The target is a DUF305 domain-containing protein, or possibly one domain of it: MAGVMSSDPDVAFAKGMIAHHQGAIKMSETQLKFGKDPEMRKLAEEIIKAQQPEIDQMQEWLNNHQKH

The starting design is a minibinder of 92 residues: MSLRDLSILTALEAFLLGFTQVPEEDFDEGYAASERSFDDLARAARTDQDRRSVREARRYLRRHAPEMKRRPEEGGRRAFRFLLELRRRRAA

The site lies on the target's helices. It includes a nonpolar patch around Phe13, Met17, Met58 and Trp61, a middle region with His20, His21, Ala24, Gln51 and Glu54, and another nonpolar stretch around Met27, Met40, Leu43 and Ile47, bordered by Glu39 and Glu46. The binder meets it with its opening loop and its first, second and fourth helices. Every structure here is modeled, and every verdict on binding is a prediction from that model, not a measurement.

Binder Leu17, in the first helix, rests against target Ala24. What follows from changing leucine 17 to serine?

Result: The variant ranks far lower, and the starting design remains the incumbent, the best so far and the base for each new trial. No reliable bound arrangement emerges. A small polar side chain probably cannot cover the nonpolar surface that leucine does.

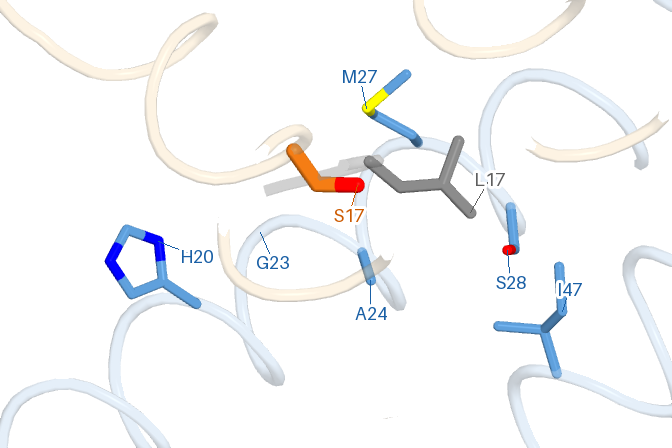
Leucine 17 to serine, with the old side chain gray, the new one orange, and target residues including Ala24, Met27 and Ile47 blue. Throughout, dashed lines are the polar contacts of just the one model drawn; a bond that most other predictions lack is treated as absent in the text.

In the binder's second helix, Asp40 lies against target Phe13. How does aspartate 40 to phenylalanine fare?

Result: The replacement is predicted to stabilize the complex and is carried forward. Phe40 meets the same target ring, plausibly a better partner for an aromatic group than for a charge. Elsewhere, binder Ser7 gains a backbone hydrogen bond to target Glu54, while binder Thr10 and Leu17 reach target Ala50 and Ile47, respectively.

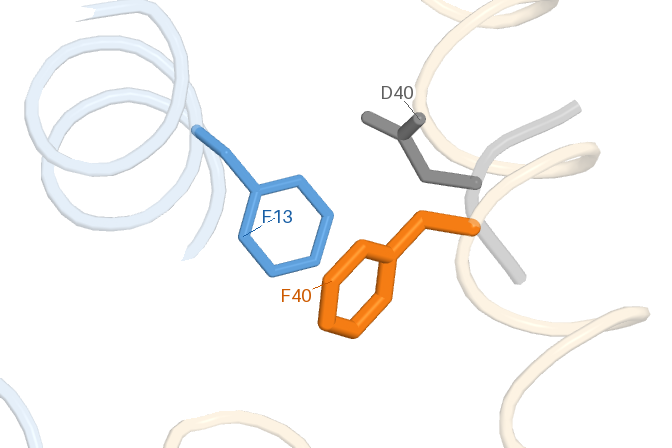
Aspartate 40 to phenylalanine, beside target Phe13.

Binder Ala11 only grazes target Met17, His21 and Glu54, and binder Gly18 brushes target His20, Gly23 and Ala24. What if alanine 11 to valine is combined with glycine 18 to histidine?

Result: The calculation strongly disfavors the pair. Val11 now contacts target Met17, His18 meets target His20, and binder Gln21 reaches target Met27. However, binder Phe19 loses target His20 and binder Ser37 loses target Phe13. The added bulk may shift the binder, though neither replacement can be blamed alone.

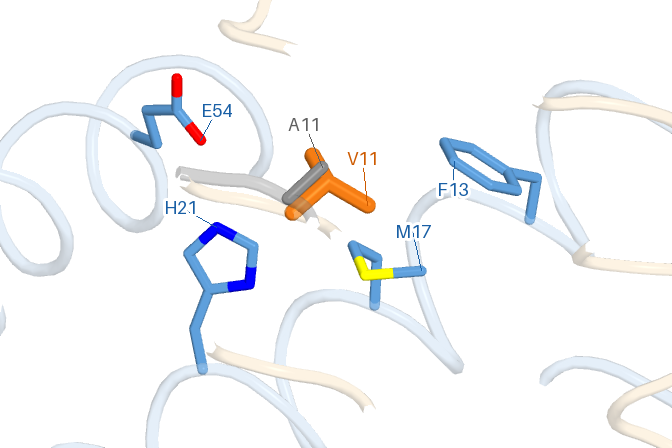
Alanine 11 to valine, with target Phe13, Met17, His21 and Glu54.

Ala14, in the binder's first helix, sits against target His20 and His21. How does the complex respond to alanine 14 to asparagine?

Result: This design ranks far below the incumbent, and the model cannot place it with confidence. An amide can hydrogen bond to histidine in principle, but here there is probably too little room for one.

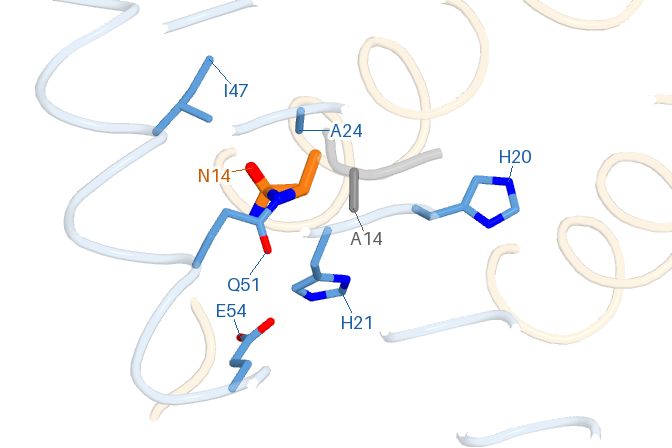
Alanine 14 to asparagine, among target residues including His20, His21 and Gln51.

Binder Leu17 now touches both Ala24 and Ile47 of the target. What does leucine 17 to glutamate do?

Result: It is predicted to destabilize the complex greatly, leaving no dependable pose. Burying a charge against nonpolar side chains is costly. Taken with the serine trial, this suggests that the position needs hydrophobic character as well as reach.

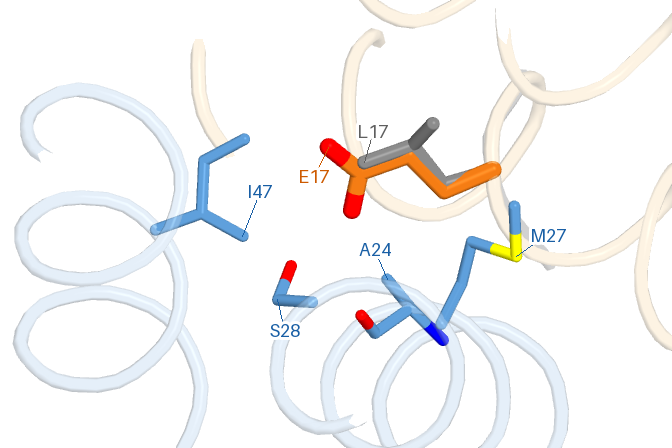
Leucine 17 to glutamate, laid onto the earlier design's pose, with target Ala24, Met27, Ser28 and Ile47.

Binder Ala14 contacts target His20 and His21, while Leu84, in the binder's fourth helix, contacts target Glu39 and Met40. Where does a design with alanine 14 to glycine and leucine 84 to glycine rank?

Result: It ranks higher, and both replacements enter the incumbent. Gly14 only skims target His20, His21, Ala24 and Gln51. Gly84 makes faint contact with target Leu43, and binder Arg81 loses target Met40. Relief of crowding might outweigh the lost packing, but this trial alone cannot say which replacement helps.

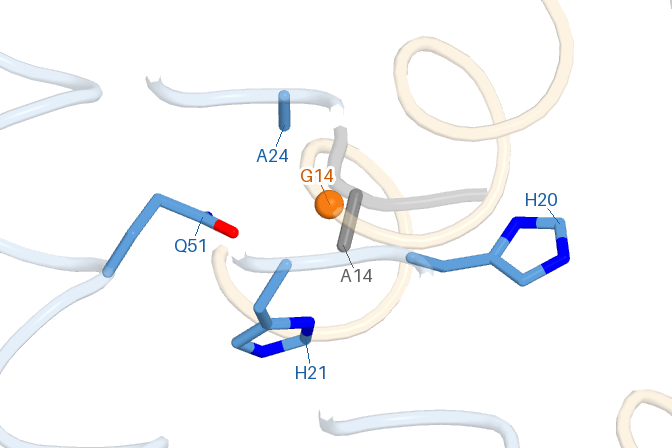
Alanine 14 to glycine, with target His20, His21, Ala24 and Gln51.

Binder Gly14 has only glancing contact with the target's two histidines, Ala24 and Gln51. What happens with glycine 14 to alanine, while Gly84 stays in place?

Result: The reversal is heavily disfavored by the calculation, which points to Gly14 as the helpful part of the previous pair. Alanine again presses on target His20 and His21, binder Leu17 gains target Met27, and binder Leu41 loses target Phe13. Even a methyl group seems to alter how the helix sits.

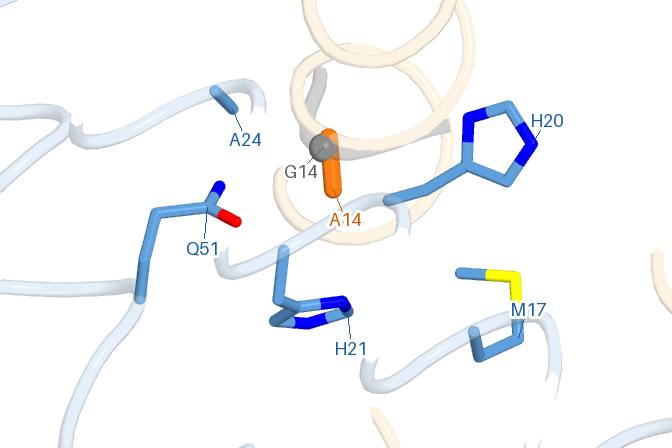
Glycine 14 to alanine, facing target Met17, His20, His21, Ala24 and Gln51.

Binder Phe15, in the first helix, lies against target Met17 and His20 and makes a backbone hydrogen bond to that histidine. Binder Phe40 meets target Phe13. What comes of phenylalanine 15 to leucine together with phenylalanine 40 to glutamate?

Result: The pair ranks much lower. Both new residues keep the old partners, and the hydrogen bond survives, so the contacts do not explain the drop. A charge beside target Phe13 may be costly, as may the smaller side chain at binder position 15, but the effects are not separated.

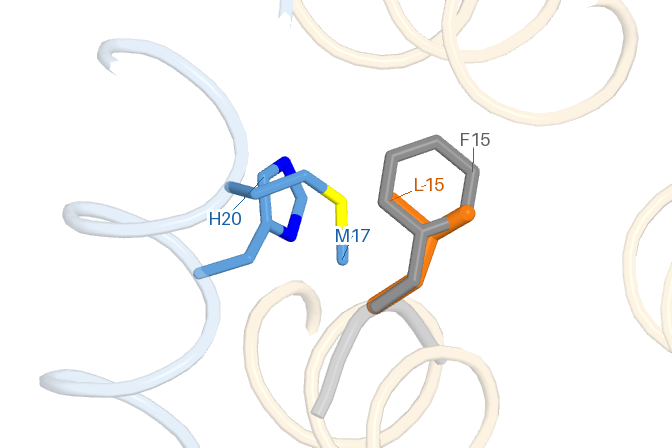
Phenylalanine 15 to leucine, with target Met17 and His20.

Binder Gly14 lightly touches several polar target residues, namely His20, His21 and Gln51. How is glycine 14 to serine judged?

Result: A large destabilization of the complex is predicted. Serine rests against both target histidines, hydrogen bonds to their backbones and adds a bond to the His21 side chain, while binder Thr10 loses target Ala50. The new bonds apparently do not repay the cost of fitting a side chain into this space.

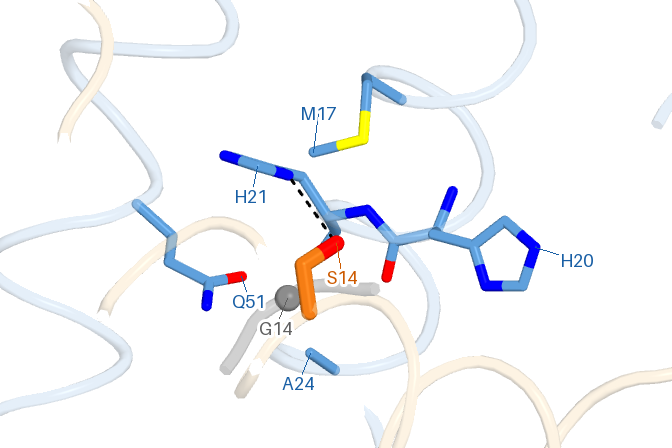
Glycine 14 to serine, near target residues including His20, His21 and Gln51.

Further along the binder's first helix, Gln21 leans on target Gly23 and Lys26. What is the effect of glutamine 21 to isoleucine?

Result: The variant falls far down the ranking. Isoleucine keeps target Gly23 but loses Lys26. A longer, flexible side chain with a polar tip probably suits the lysine's surroundings better than a branched hydrocarbon.

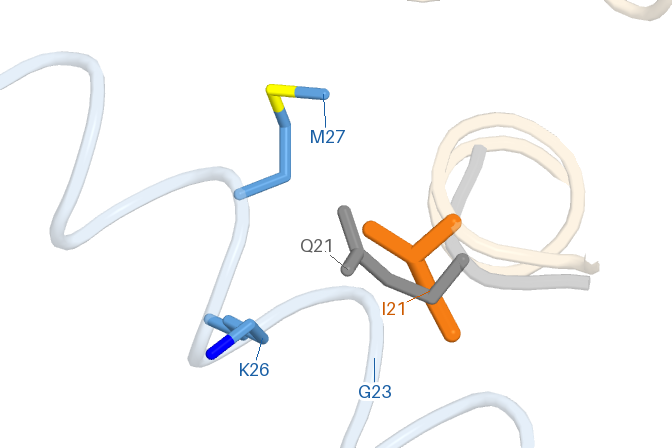
Glutamine 21 to isoleucine, with target Gly23, Lys26 and Met27.

Binder Gly14 also brushes the nonpolar Ala24 of the target, alongside the histidines and Gln51. What about glycine 14 to leucine?

Result: Leucine is strongly disfavored by the calculation, which finds no convincing placement for the binder. Polar and nonpolar side chains alike rank below glycine here, so size is the likely common problem.

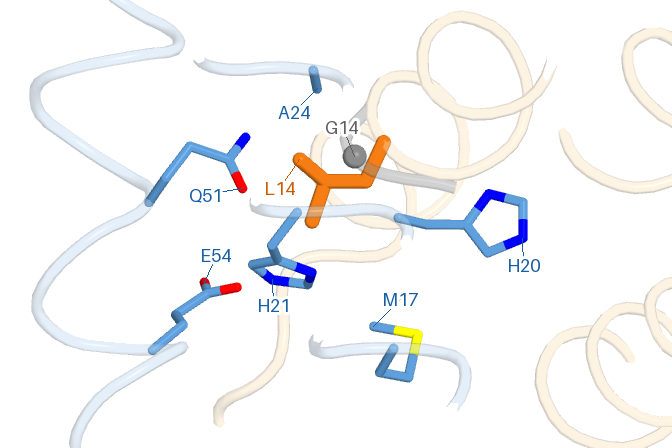
Glycine 14 to leucine, among target Met17, His20, His21, Ala24, Gln51 and Glu54.

Ser2, in the binder's opening loop, has no lasting contact with the target. Does serine 2 to asparagine alter the ranking?

Result: The ranking is essentially unchanged, and the incumbent stays. Asparagine finds no steady partner either, as might be expected when one small polar residue replaces another near a chain end.

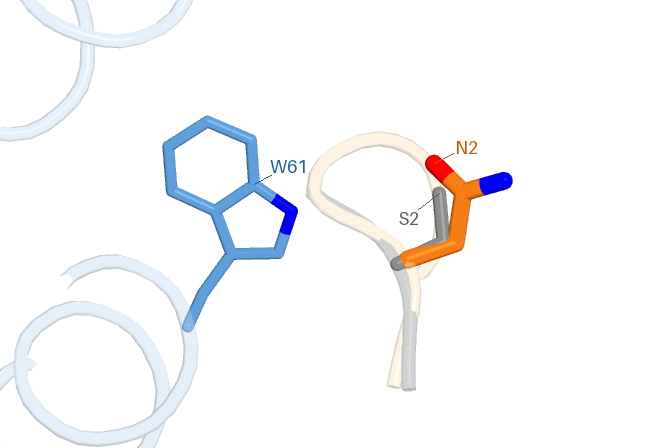
Serine 2 to asparagine, with target Trp61.

In the same loop, binder Leu6 nestles against target Phe13, Glu54 and Met58. How does leucine 6 to lysine compare?

Result: It ranks far lower, with no trustworthy bound structure. Although lysine could in principle pair with target Glu54, its charge probably suits the neighboring phenylalanine and methionine poorly.

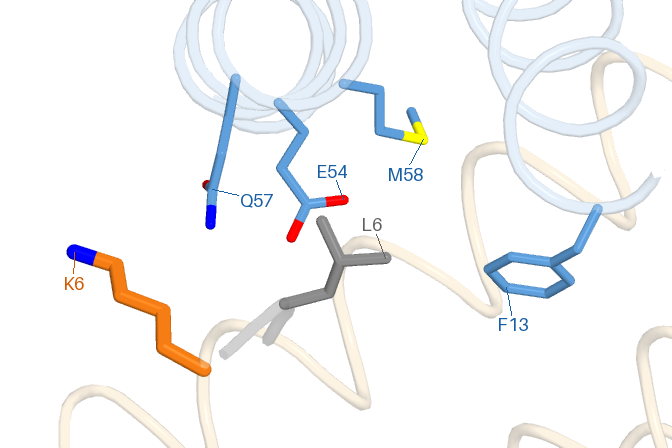
Leucine 6 to lysine, laid onto the earlier design's pose, with target Phe13, Glu54, Gln57 and Met58.

Binder Asp5, also in the loop, holds no persistent contact with the target. What follows from aspartate 5 to tyrosine?

Result: The replacement is predicted to destabilize the complex severely, and the binder's placement becomes uncertain. The contacts offer no explanation. Aspartate may help shape the binder locally, but that is conjecture.

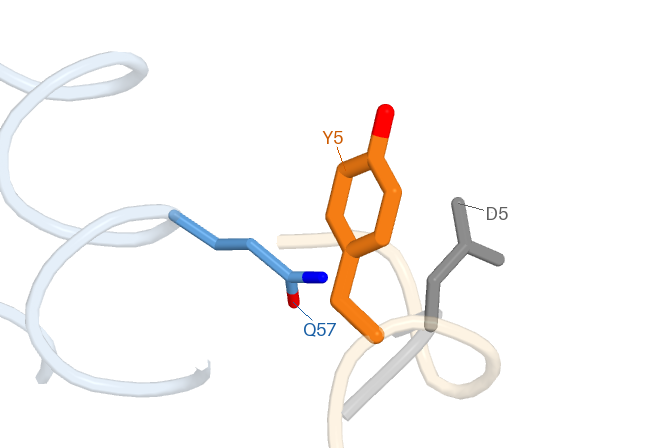
Aspartate 5 to tyrosine, with target Gln57.

Binder Ser7 hydrogen bonds through its backbone to target Glu54. What does the calculation make of serine 7 to arginine?

Result: The two designs rank about level, so serine is retained. Arginine keeps the backbone bond and shows no salt bridge to the glutamate. A main-chain contact plausibly depends little on which side chain is attached.

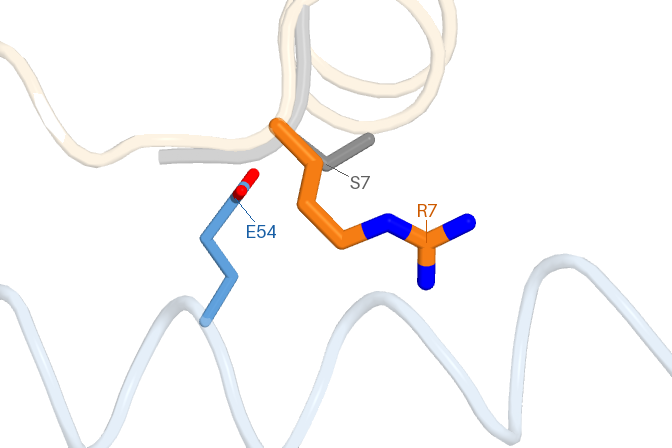
Serine 7 to arginine, beside target Glu54.

Thr10, in the binder's first helix, touches target Ala50, Gln51 and Glu54 and makes a backbone hydrogen bond to Gln51. How does threonine 10 to tyrosine fare?

Result: The calculation has no clear preference, and threonine stays. Tyrosine keeps the hydrogen bond and the contacts with target Ala50 and Glu54, but gives up packing against Gln51. Binder Ala11 gains a backbone bond to target Glu54, so gains and losses may roughly cancel.

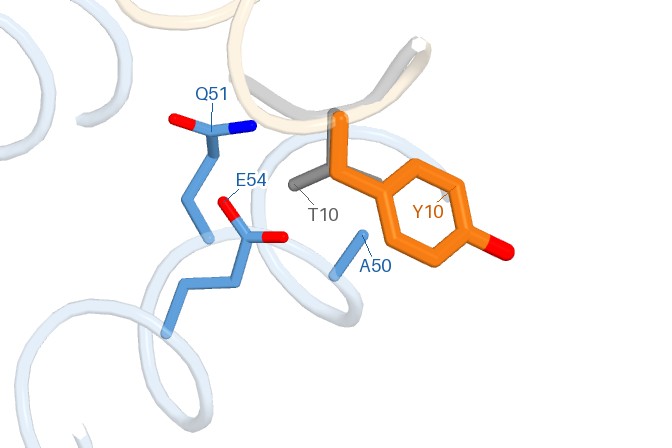
Threonine 10 to tyrosine, with target Ala50, Gln51 and Glu54.

Binder Leu6 contacts target Phe13, Glu54 and Met58, and binder Phe19, in the first helix, rests on target His20. What if leucine 6 to tyrosine comes with phenylalanine 19 to asparagine?

Result: Together they are sharply disfavored, and the model settles on no reliable pose. Tyrosine may be too large or polar for the leucine's place, and asparagine removes a ring from beside the histidine. Either or both could be responsible.

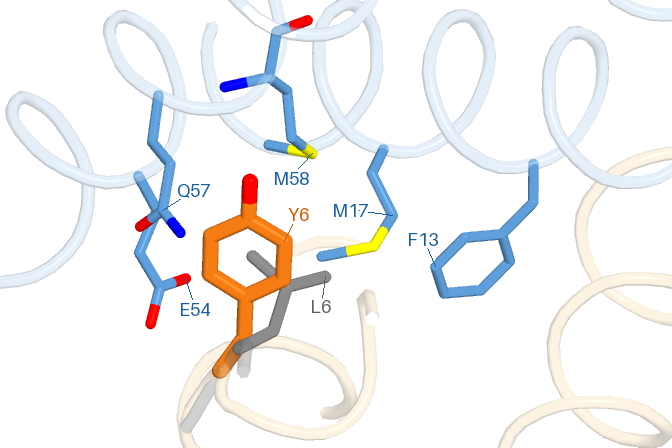
Leucine 6 to tyrosine, among target Phe13, Met17, Glu54, Gln57 and Met58.

Binder Gly84 just reaches target Leu43. Where does glycine 84 to leucine leave the design?

Result: It ranks higher and becomes the incumbent. Leucine regains target Glu39 and Met40, and binder Arg81 again touches Met40. Better packing and leucine's greater preference for helices are both plausible reasons. The earlier double glycine design thus appears to have advanced despite Gly84.

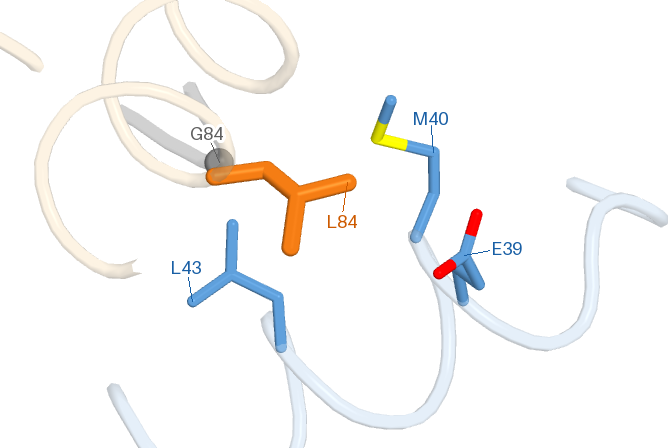
Glycine 84 to leucine, with target Glu39, Met40 and Leu43.

Binder Phe15 still lies against target Met17 and His20, with its backbone bonded to the histidine. What does phenylalanine 15 to isoleucine do on its own?

Result: It is predicted to destabilize the complex, so phenylalanine remains. Isoleucine touches both target residues but loses the hydrogen bond. Its branch close to the backbone may disturb the local geometry, since leucine, which branches further out, keeps that bond.

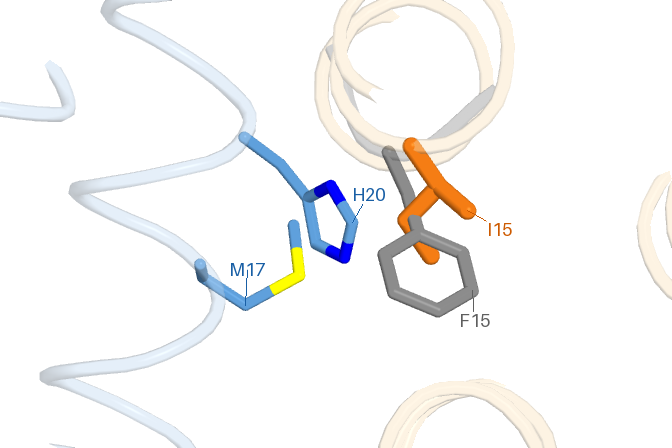
Phenylalanine 15 to isoleucine, with target Met17 and His20.

The best design overall is this last incumbent, which carries alanine 14 to glycine and aspartate 40 to phenylalanine, with Leu84 as at the start. It ranks far above the starting design, and its interface is predicted with confidence.

Its sequence is: MSLRDLSILTALEGFLLGFTQVPEEDFDEGYAASERSFDFLARAARTDQDRRSVREARRYLRRHAPEMKRRPEEGGRRAFRFLLELRRRRAA

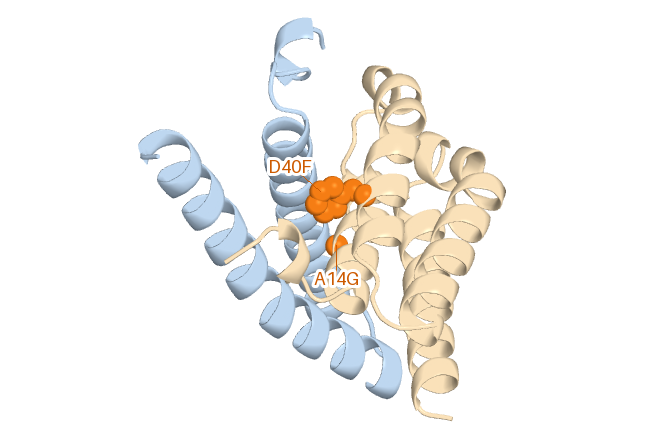
The whole final complex, with the target pale blue, the binder pale orange and the side chains that differ from the start as orange spheres.

Against this target, the predictions favor a first helix that lies close to target His20 and His21, with glycine at binder position 14. Every side chain tried there ranks lower, even one that adds hydrogen bonds. Around that close approach, they favor nonpolar binder residues: Leu6 against target Phe13 and Met58, Phe15 against target Met17 and His20, Leu17 against target Ala24 and Ile47, Phe40 against target Phe13, and Leu84 against target Met40. Beside target Lys26, they prefer glutamine to isoleucine at binder position 21.

The modeled interface also rests on binder Leu3 against target Trp61, binder Phe80 among target Met27, Leu43 and Ile47, and salt bridges from binder Arg87 and Arg88 to target Glu46 and Glu39, though no trial tests these. Binder positions 2, 7 and 10 tolerate the replacements tried. The predictions argue against charge at binder positions 6, 17 and 40, a small polar residue at 17, enlarging 11 and 18 together, glycine at 84, and tyrosine at 5, even though the aspartate there has no steady partner on the target.